Client: What is the target, and where is the site?

Consultant: It is the late competence development protein ComFB from Methylococcaceae, possibly just one domain. The site is a helical surface mixing charged and hydrophobic side chains.

Client: Here is the target: MSNINNYYERLVVDQLWSMAQKSKEPLPQDFIDDVACLALNRLPACYVRSMVDKSSYITDQAYQEMENAVAEAINQAIEQVRLNPRGQRD

And the starting nanobody, numbered sequentially rather than by an antibody scheme: QVKLEESGGGLVQAGGSLRLSCAASGSAISDANVGWFRQAPGKEREFVADILAEGDRTYYADSVKGRFTIYRDNYKNTVYLQMNSLKPEDTAVYYCNALLVSSIRFYWGQGTQVTVSS

A model of the two together, with the target as the first chain:
Amino acid sequence: MSNINNYYERLVVDQLWSMAQKSKEPLPQDFIDDVACLALNRLPACYVRSMVDKSSYITDQAYQEMENAVAEAINQAIEQVRLNPRGQRD
Amino acid sequence: QVKLEESGGGLVQAGGSLRLSCAASGSAISDANVGWFRQAPGKEREFVADILAEGDRTYYADSVKGRFTIYRDNYKNTVYLQMNSLKPEDTAVYYCNALLVSSIRFYWGQGTQVTVSS
């Protein structure tokens, strides 16, 4: 799958990166893993061969809608992780 | 195993320049969001600049805009921070970190000291 990419995965990673850069403390890797997994499972698949090609033919409005969907998925994932902390799920 | 190594720090007079390097091994830097932070003794760490894997988009803290430039060299597997017009306030240990996009894992370097004398 080295030539196949999920466009939403890239957007999720970049928003998680932005969140981590604003944090006063490093975010735990387990938290990042749980949030990424939950957020990606809430988003539709968007597989592409080239991230550049995809970006070159979507409109600014469509891109903004994708960014908003990712932000909402991440917010919902964070809330879910907070309600079900790792180590309390059996 | 993925490792990040910072270099290029040192002592420099105010108004001078330094270039920091963040060299990656065990993974391709082209697959990473990479950032620089700094921490002076007794202070909280401070974001300096980052460069995203997507389109090499860059962001800078207000305190360094126009003076610092971050850029990537995929051939050398390295991200650089060019620091111009240095001020005593820039004195700190500078750390790079990376988020590898394909694995969603964070890595940190050991830091390099930058000292700016007046």
């Amino acid at each position: 799958m080295s030539n196949i990419n999920n466009y939403y995965e890239r957007l999720v990673v970049d928003q998680l990166w932005s969140m981590a850069q604003k944090s006063k403390e490093p975010l735990p890797q387990d938290f990042i893993d749980d949030v990424a997994c939950l957020a990606l499972n809430r988003l539709p698949a968007c597989y592409v061969r080239s991230m550049v090609d995809k970006s070159s033919y979507i409109t600014d409005q469509a891109y903004q809608e994708m960014e908003n969907a990712v932000a909402e998925a991440i917010n919902q994932a964070i809330e879910q992780v907070r309600l079900n902390p790792r180590g309390q799920r059996d | 195993q993925v490792k990040l190594e910072e270099s290029g720090g040192g002592l420099v007079q105010a108004g001078g320049s330094l270039r920091l390097s963040c060299a990656a091994s065990g993974s391709a830097i082209s697959d990473a969001n990479v950032g620089w932070f700094r921490q002076a003794p007794g202070k909280e760490r401070e974001f300096v600049a980052d460069i995203l894997a997507e389109g090499d988009r860059t962001y800078y803290a207000d305190s360094v805009k126009g003076r610092f430039t971050i850029y990537r060299d995929n051939y050398k597997n390295t991200v650089y921070l060019q620091m111009n017009s240095l001020k005593p306030e820039d004195t700190a240990v500078y750390y790079c970190n990376a988020l590898l996009v394909s694995s969603i894992r964070f890595y940190w370097g050991q830091g390099t000291q930058v000292t700016v004398s007046s």

Consultant: All structures and binding effects here come from computation, not measurement. Edited residues belong to the binder, and the partners they touch belong to the target.

Client: The first trial combines R57G in CDR2 with V101I and R105F in CDR3. Arg57 forms a salt bridge with Asp14, Val101 rests against Arg10 and Val13, and Arg105 against Gln29. Which way does predicted binding move?

Consultant: Sharply downward, with no reliable pose. Losing the salt bridge may contribute, but the edits cannot be separated.

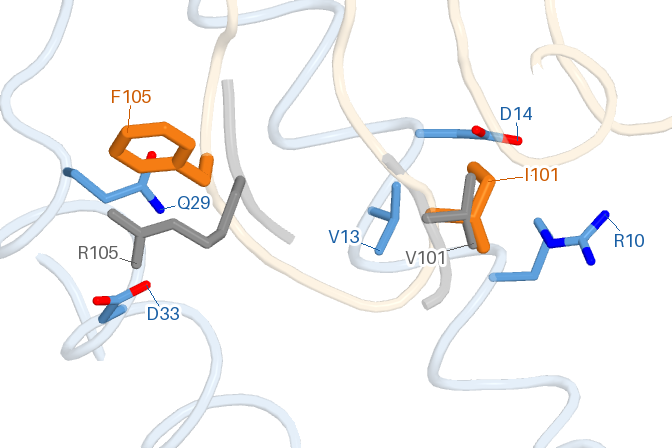
V101I and R105F overlaid near target Arg10, Val13 and Gln29, with old side chains gray, new ones orange and target residues blue. Each close-up shows one of several predicted models, with close polar atoms joined by dashes; only those that persist from model to model count as bonds in the text.

Client: CDR2's Ala53 has no steady partner. Does A53S make a better binder?

Consultant: No, it is predicted to be no different. Serine hydrogen-bonds to Arg10, perhaps gaining little over bonding to water. The starting design remains the current lead.

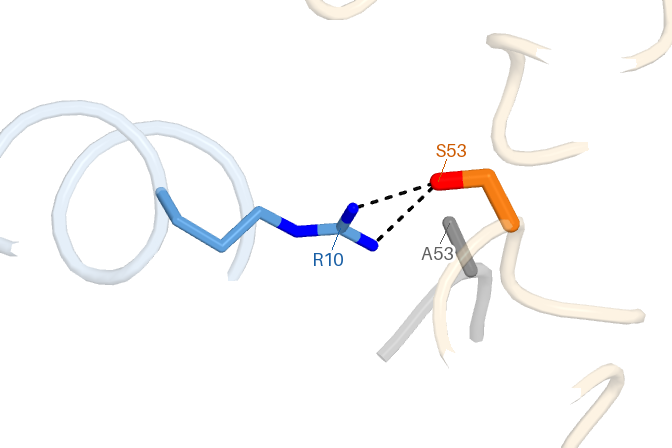
A53S beside target Arg10.

Client: CDR3's Ile104 touches Val13 and Ala36, and its backbone hydrogen-bonds to Gln29. True or false: I104L costs binding.

Consultant: False; predicted binding improves, making this the current lead. Leucine keeps Val13 and the backbone bond, and trades Ala36 for Ile32. Branching farther from the backbone may suit this hydrophobic patch.

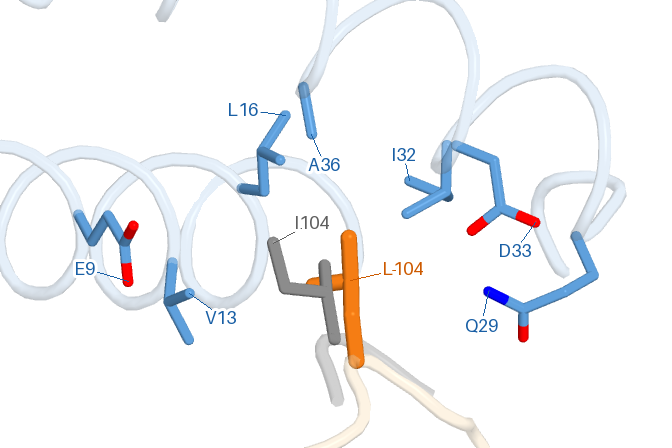
I104L among target Val13, Gln29, Ile32 and Ala36.

Client: CDR1's Asn33 hydrogen-bonds to Asp14 and lies against Trp17. Where does N33V send binding?

Consultant: Far downward in the prediction, with no convincing pose. Valine cannot supply that hydrogen bond, which may leave Asp14 short of a partner in this design.

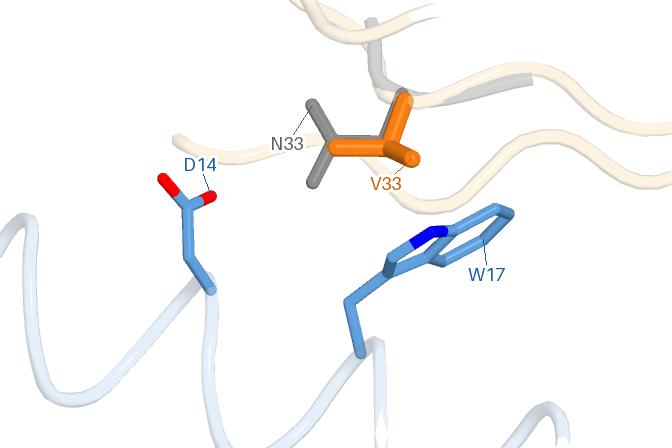
N33V overlaid beside target Asp14 and Trp17.

Client: Now N33V comes with E54T and N97E. CDR2's Glu54 pairs with Arg10 but sits near the like-charged Asp14. CDR3's Asn97 touches Trp17 and hydrogen-bonds to Gln21. Is this a better binder?

Consultant: Yes, predicted to be far better, and it becomes the current lead. Val33 nestles against Val13, Asp14 and Trp17. Thr54 touches Tyr7 and Leu11 and hydrogen-bonds to Asp14 through both backbone and side chain. Glu97 keeps only Trp17.

Elsewhere, binder Ser30 and Asp31 engage Arg10, and Phe37 reaches Trp17, while Glu44 loses Lys24, Leu52 loses Trp17 and Leu104 loses Val13. Threonine plausibly removes repulsion and satisfies Asp14, making valine acceptable, though this trial doesn't isolate it.

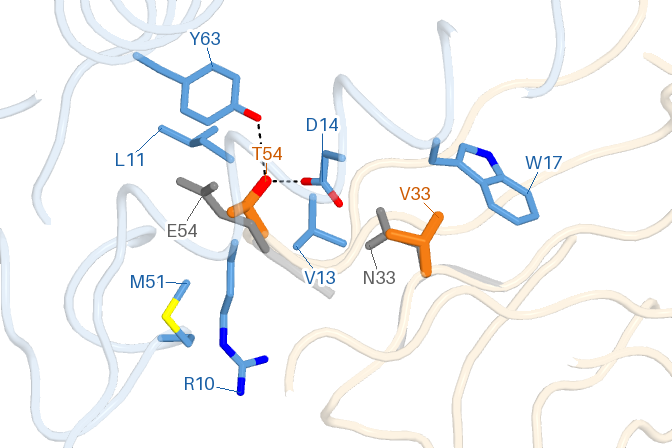
E54T and N33V near target Leu11, Asp14 and Trp17, with the old binder laid onto the new pose.

Client: CDR1's Asp31 has that salt bridge to Arg10. True or false: D31N costs binding.

Consultant: False; predicted binding holds. Asparagine hydrogen-bonds to Arg10, and binder Thr54 adds a backbone bond to target Ser55. The charge seems dispensable, but the current lead stays.

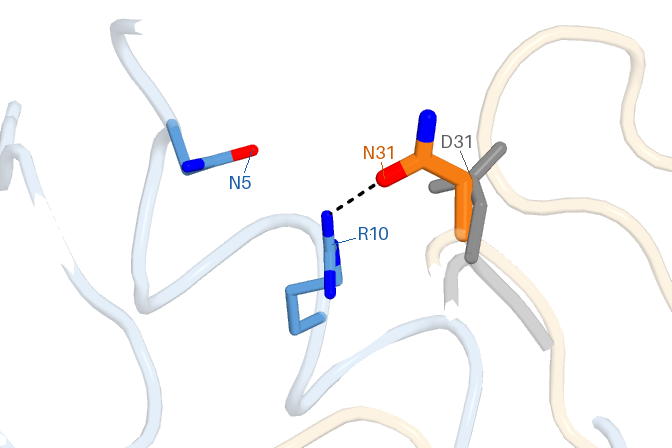
D31N with target Asn5 and Arg10.

Client: Next are S30R, G35R and E97D. In CDR1, Ser30's backbone bonds to Arg10 and Gly35 grazes Trp17, which Glu97 also touches. Which direction?

Consultant: Steeply downward, the prediction says, and no dependable pose emerges. Arginine might crowd Trp17 from position 35 or repel Arg10 from position 30.

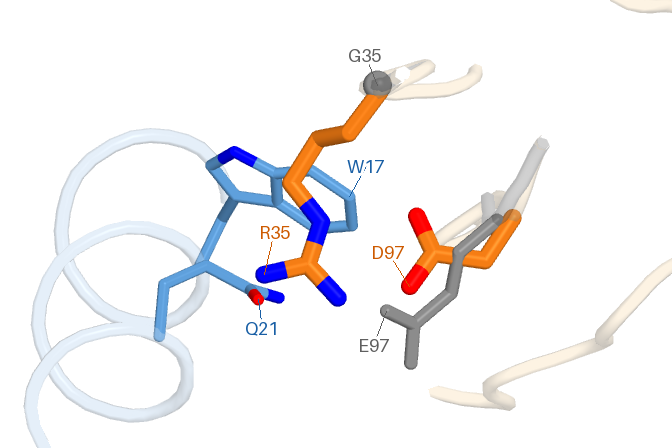
G35R and E97D overlaid near target Trp17 and Gln21.

Client: Consider R57G, L104V and R105K. Arg57 now touches and hydrogen-bonds to Tyr63, Leu104's backbone bonds to Gln29, and Arg105 touches Gln29 and pairs with target Asp33. A better binder?

Consultant: No, a far worse one by prediction, without a settled pose. Lysine keeps the charge, but all three side chains shrink, possibly weakening both loops' hold.

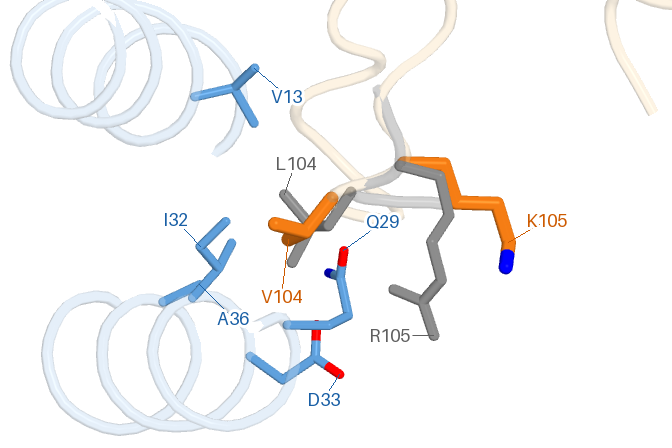
L104V and R105K overlaid near target Gln29, Ile32 and Asp33.

Client: Take T54A, G55P and R57G, all in CDR2. Thr54 touches Tyr7, Leu11 and Asp14, Gly55 brushes target Ser55, and Arg57 holds Tyr63. True or false: these cost binding.

Consultant: True, predicted binding falls. Ala54 keeps only the backbone bond to Asp14, and Gly57 has no steady partner. Pro55 reaches Tyr7 and Met51, and Leu104 reaches Ala36, apparently too little to compensate.

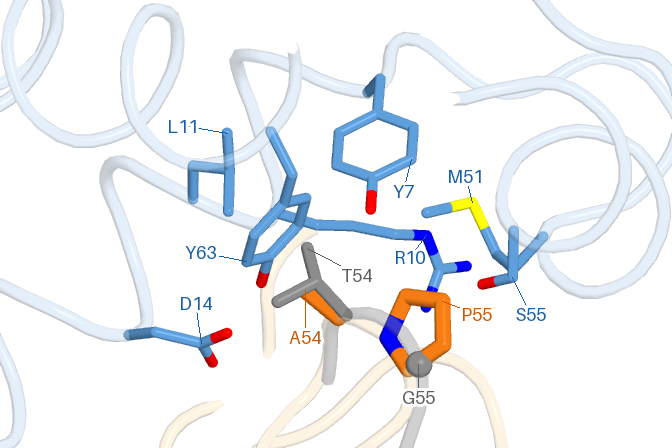
T54A and G55P near target Tyr7, Asp14 and Met51.

Client: Glu97 lies against Trp17. Which way does the reversion E97N move binding?

Consultant: Neither; predicted binding stays put, as does the current lead. Asparagine also touches Trp17, and Thr54 settles against Asp14. This suggests the earlier large gain comes from N33V and E54T together.

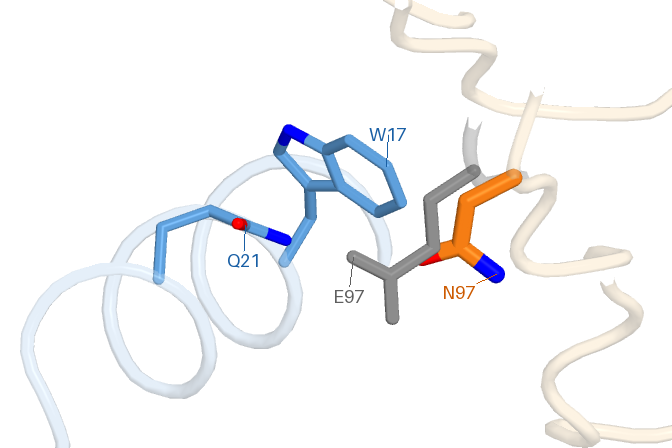
E97N beside target Trp17 and Gln21.

Client: Val33 meets Val13, Asp14 and Trp17. Does V33F improve the binder?

Consultant: No, it is predicted to be much worse. Phenylalanine keeps those partners, but binder Ser30 loses Arg10, Phe37 loses Trp17 and Leu52 loses Asp14. Although Glu44 regains Lys24 and Leu104 regains Val13, the bulky ring probably shifts the binder into a poorer fit.

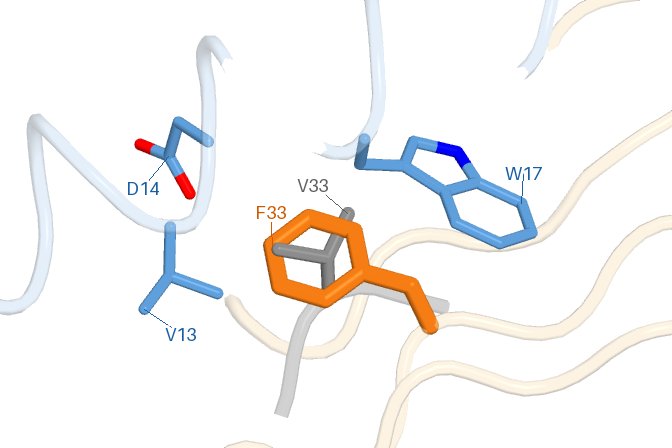
V33F against target Val13, Asp14 and Trp17.

Client: How about G35V, G55Y and V101R? The glycines skim Trp17 and Ser55 respectively, while Val101 touches Glu9, Arg10 and Val13. True or false: binding suffers.

Consultant: True, heavily, in a prediction that finds no credible pose. All three add bulk, and Arg101 could repel Arg10, so the cause is uncertain.

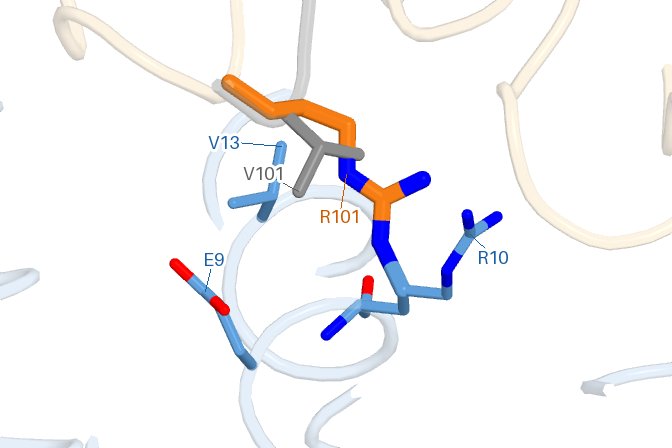
V101R near target Glu9, Arg10 and Val13.

Client: Then G55L, R57I and A98I. Gly55 brushes Ser55, Arg57 bonds to Tyr63, and CDR3's Ala98 just reaches Trp17. Up or down?

Consultant: Predicted binding drops a long way, and the pose is unresolved. Isoleucine cannot reproduce arginine's hydrogen bond, and the other edits may distort their loops.

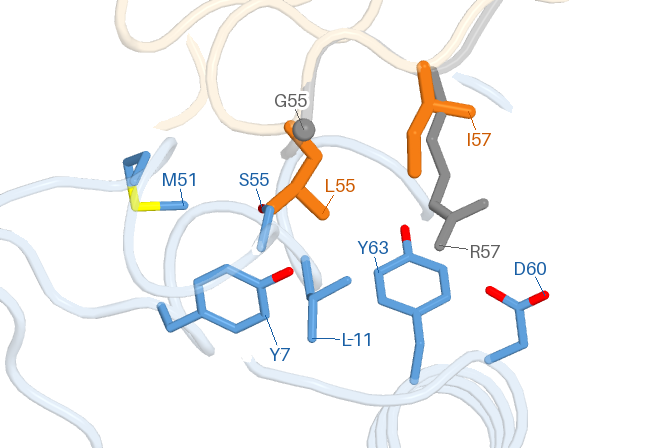
R57I and G55L overlaid near target Met51, Ser55 and Tyr63.

Client: Try G35F, D50V and T54V. Gly35 grazes Trp17, CDR2's Asp50 touches and hydrogen-bonds to it, and Thr54 bonds to Asp14. Is the binder better?

Consultant: No, predicted to be far worse, with no trustworthy placement. The valines remove side-chain hydrogen bonds to two central target residues, and phenylalanine may not fit; any could be responsible.

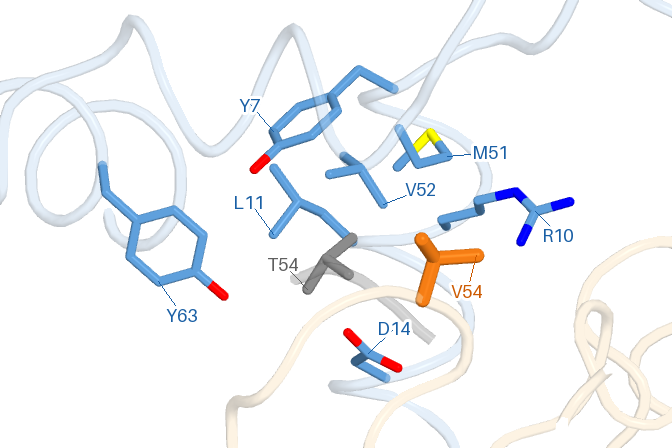
T54V overlaid near target Tyr7, Leu11 and Asp14.

Client: Now D31W, V33M and R57Q. Asp31 pairs with Arg10, Val33 touches Val13, Asp14 and Trp17, and Arg57 holds Tyr63. True or false: binding is lost.

Consultant: True; the predicted loss is large, leaving no clear pose. Methionine may be oversized, as phenylalanine seems to be, but the other edits also replace contacting residues.

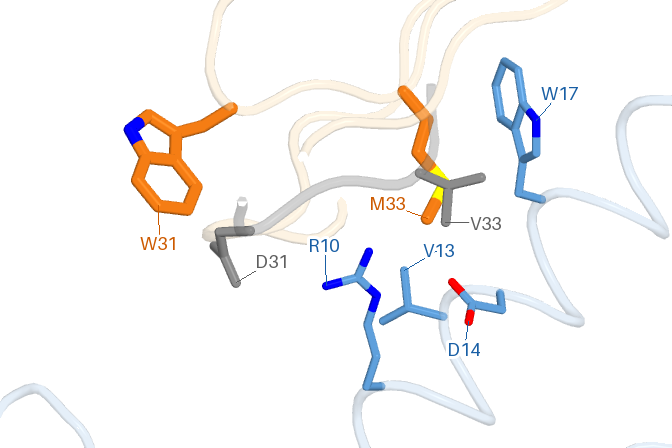
V33M and D31W near target Arg10, Asp14 and Trp17.

Client: Ser30 bonds to Arg10 through its backbone. Where does S30A take binding?

Consultant: Nowhere much, by prediction, so the current lead stands. Alanine only grazes Arg10, suggesting that neither the hydroxyl nor that bond matters greatly.

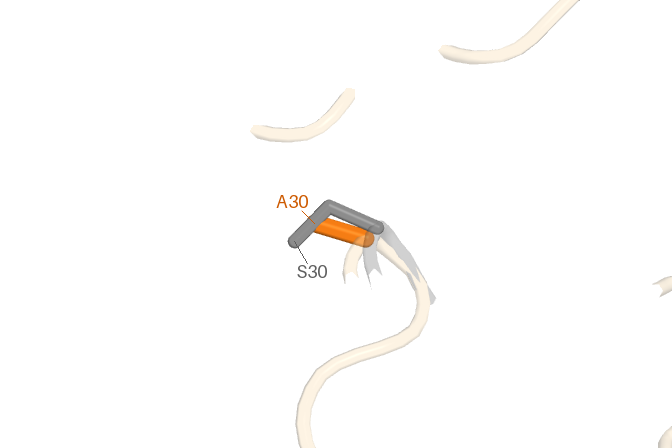
S30A, with no target residue close enough to be drawn.

Client: Take L52P, E97S and L99Y. CDR2's Leu52 touches Asp14, Glu97 touches Trp17, and CDR3's Leu99 lies against Val13 and Trp17. Does this make a better binder?

Consultant: No, the prediction is far worse and offers no firm pose. Proline may bend CDR2, or tyrosine may overfill a snug hydrophobic space.

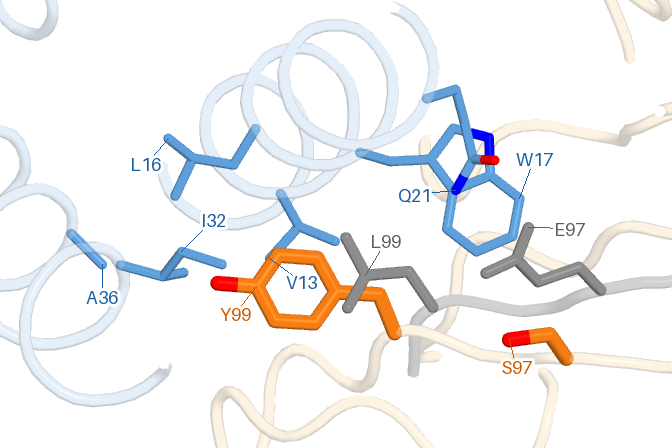
L99Y and E97S near target Val13, Trp17 and Gln21.

Client: Which design is best overall?

Consultant: The one carrying N33V, E54T, N97E and I104L. It is predicted to bind far better than the start, with a confidently modelled interface: QVKLEESGGGLVQAGGSLRLSCAASGSAISDAVVGWFRQAPGKEREFVADILATGDRTYYADSVKGRFTIYRDNYKNTVYLQMNSLKPEDTAVYYCEALLVSSLRFYWGQGTQVTVSS

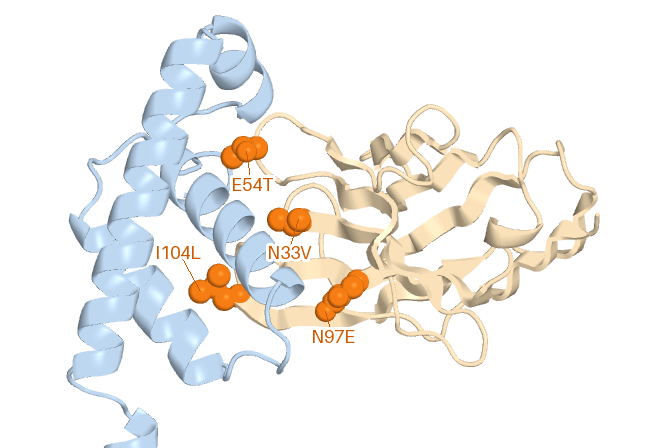
The final complex, target pale blue and binder pale orange, with side chains that differ from the start as orange spheres.

Client: What does this target want from a binder?

Consultant: The predictions favor covering target Val13 and Trp17 with hydrophobic side chains, as binder Val33, Phe37, Leu99, Val101 and Phe106 do between them, while binder Asp50 hydrogen-bonds to Trp17. They favor a neutral hydrogen-bond donor for target Asp14, with Thr54 accompanying the compact Val33. Leucine is preferred at binder position 104, and the arginines at 57 and 105 serve target Tyr63 and Asp33. Binder positions 30, 31 and 97 tolerate mild substitutions.

They disfavor phenylalanine at binder position 33, and valine there while Glu54 remains. Enlarging binder Gly35 or Gly55, or replacing Arg57, also fares poorly, though those warnings rest only on combined edits.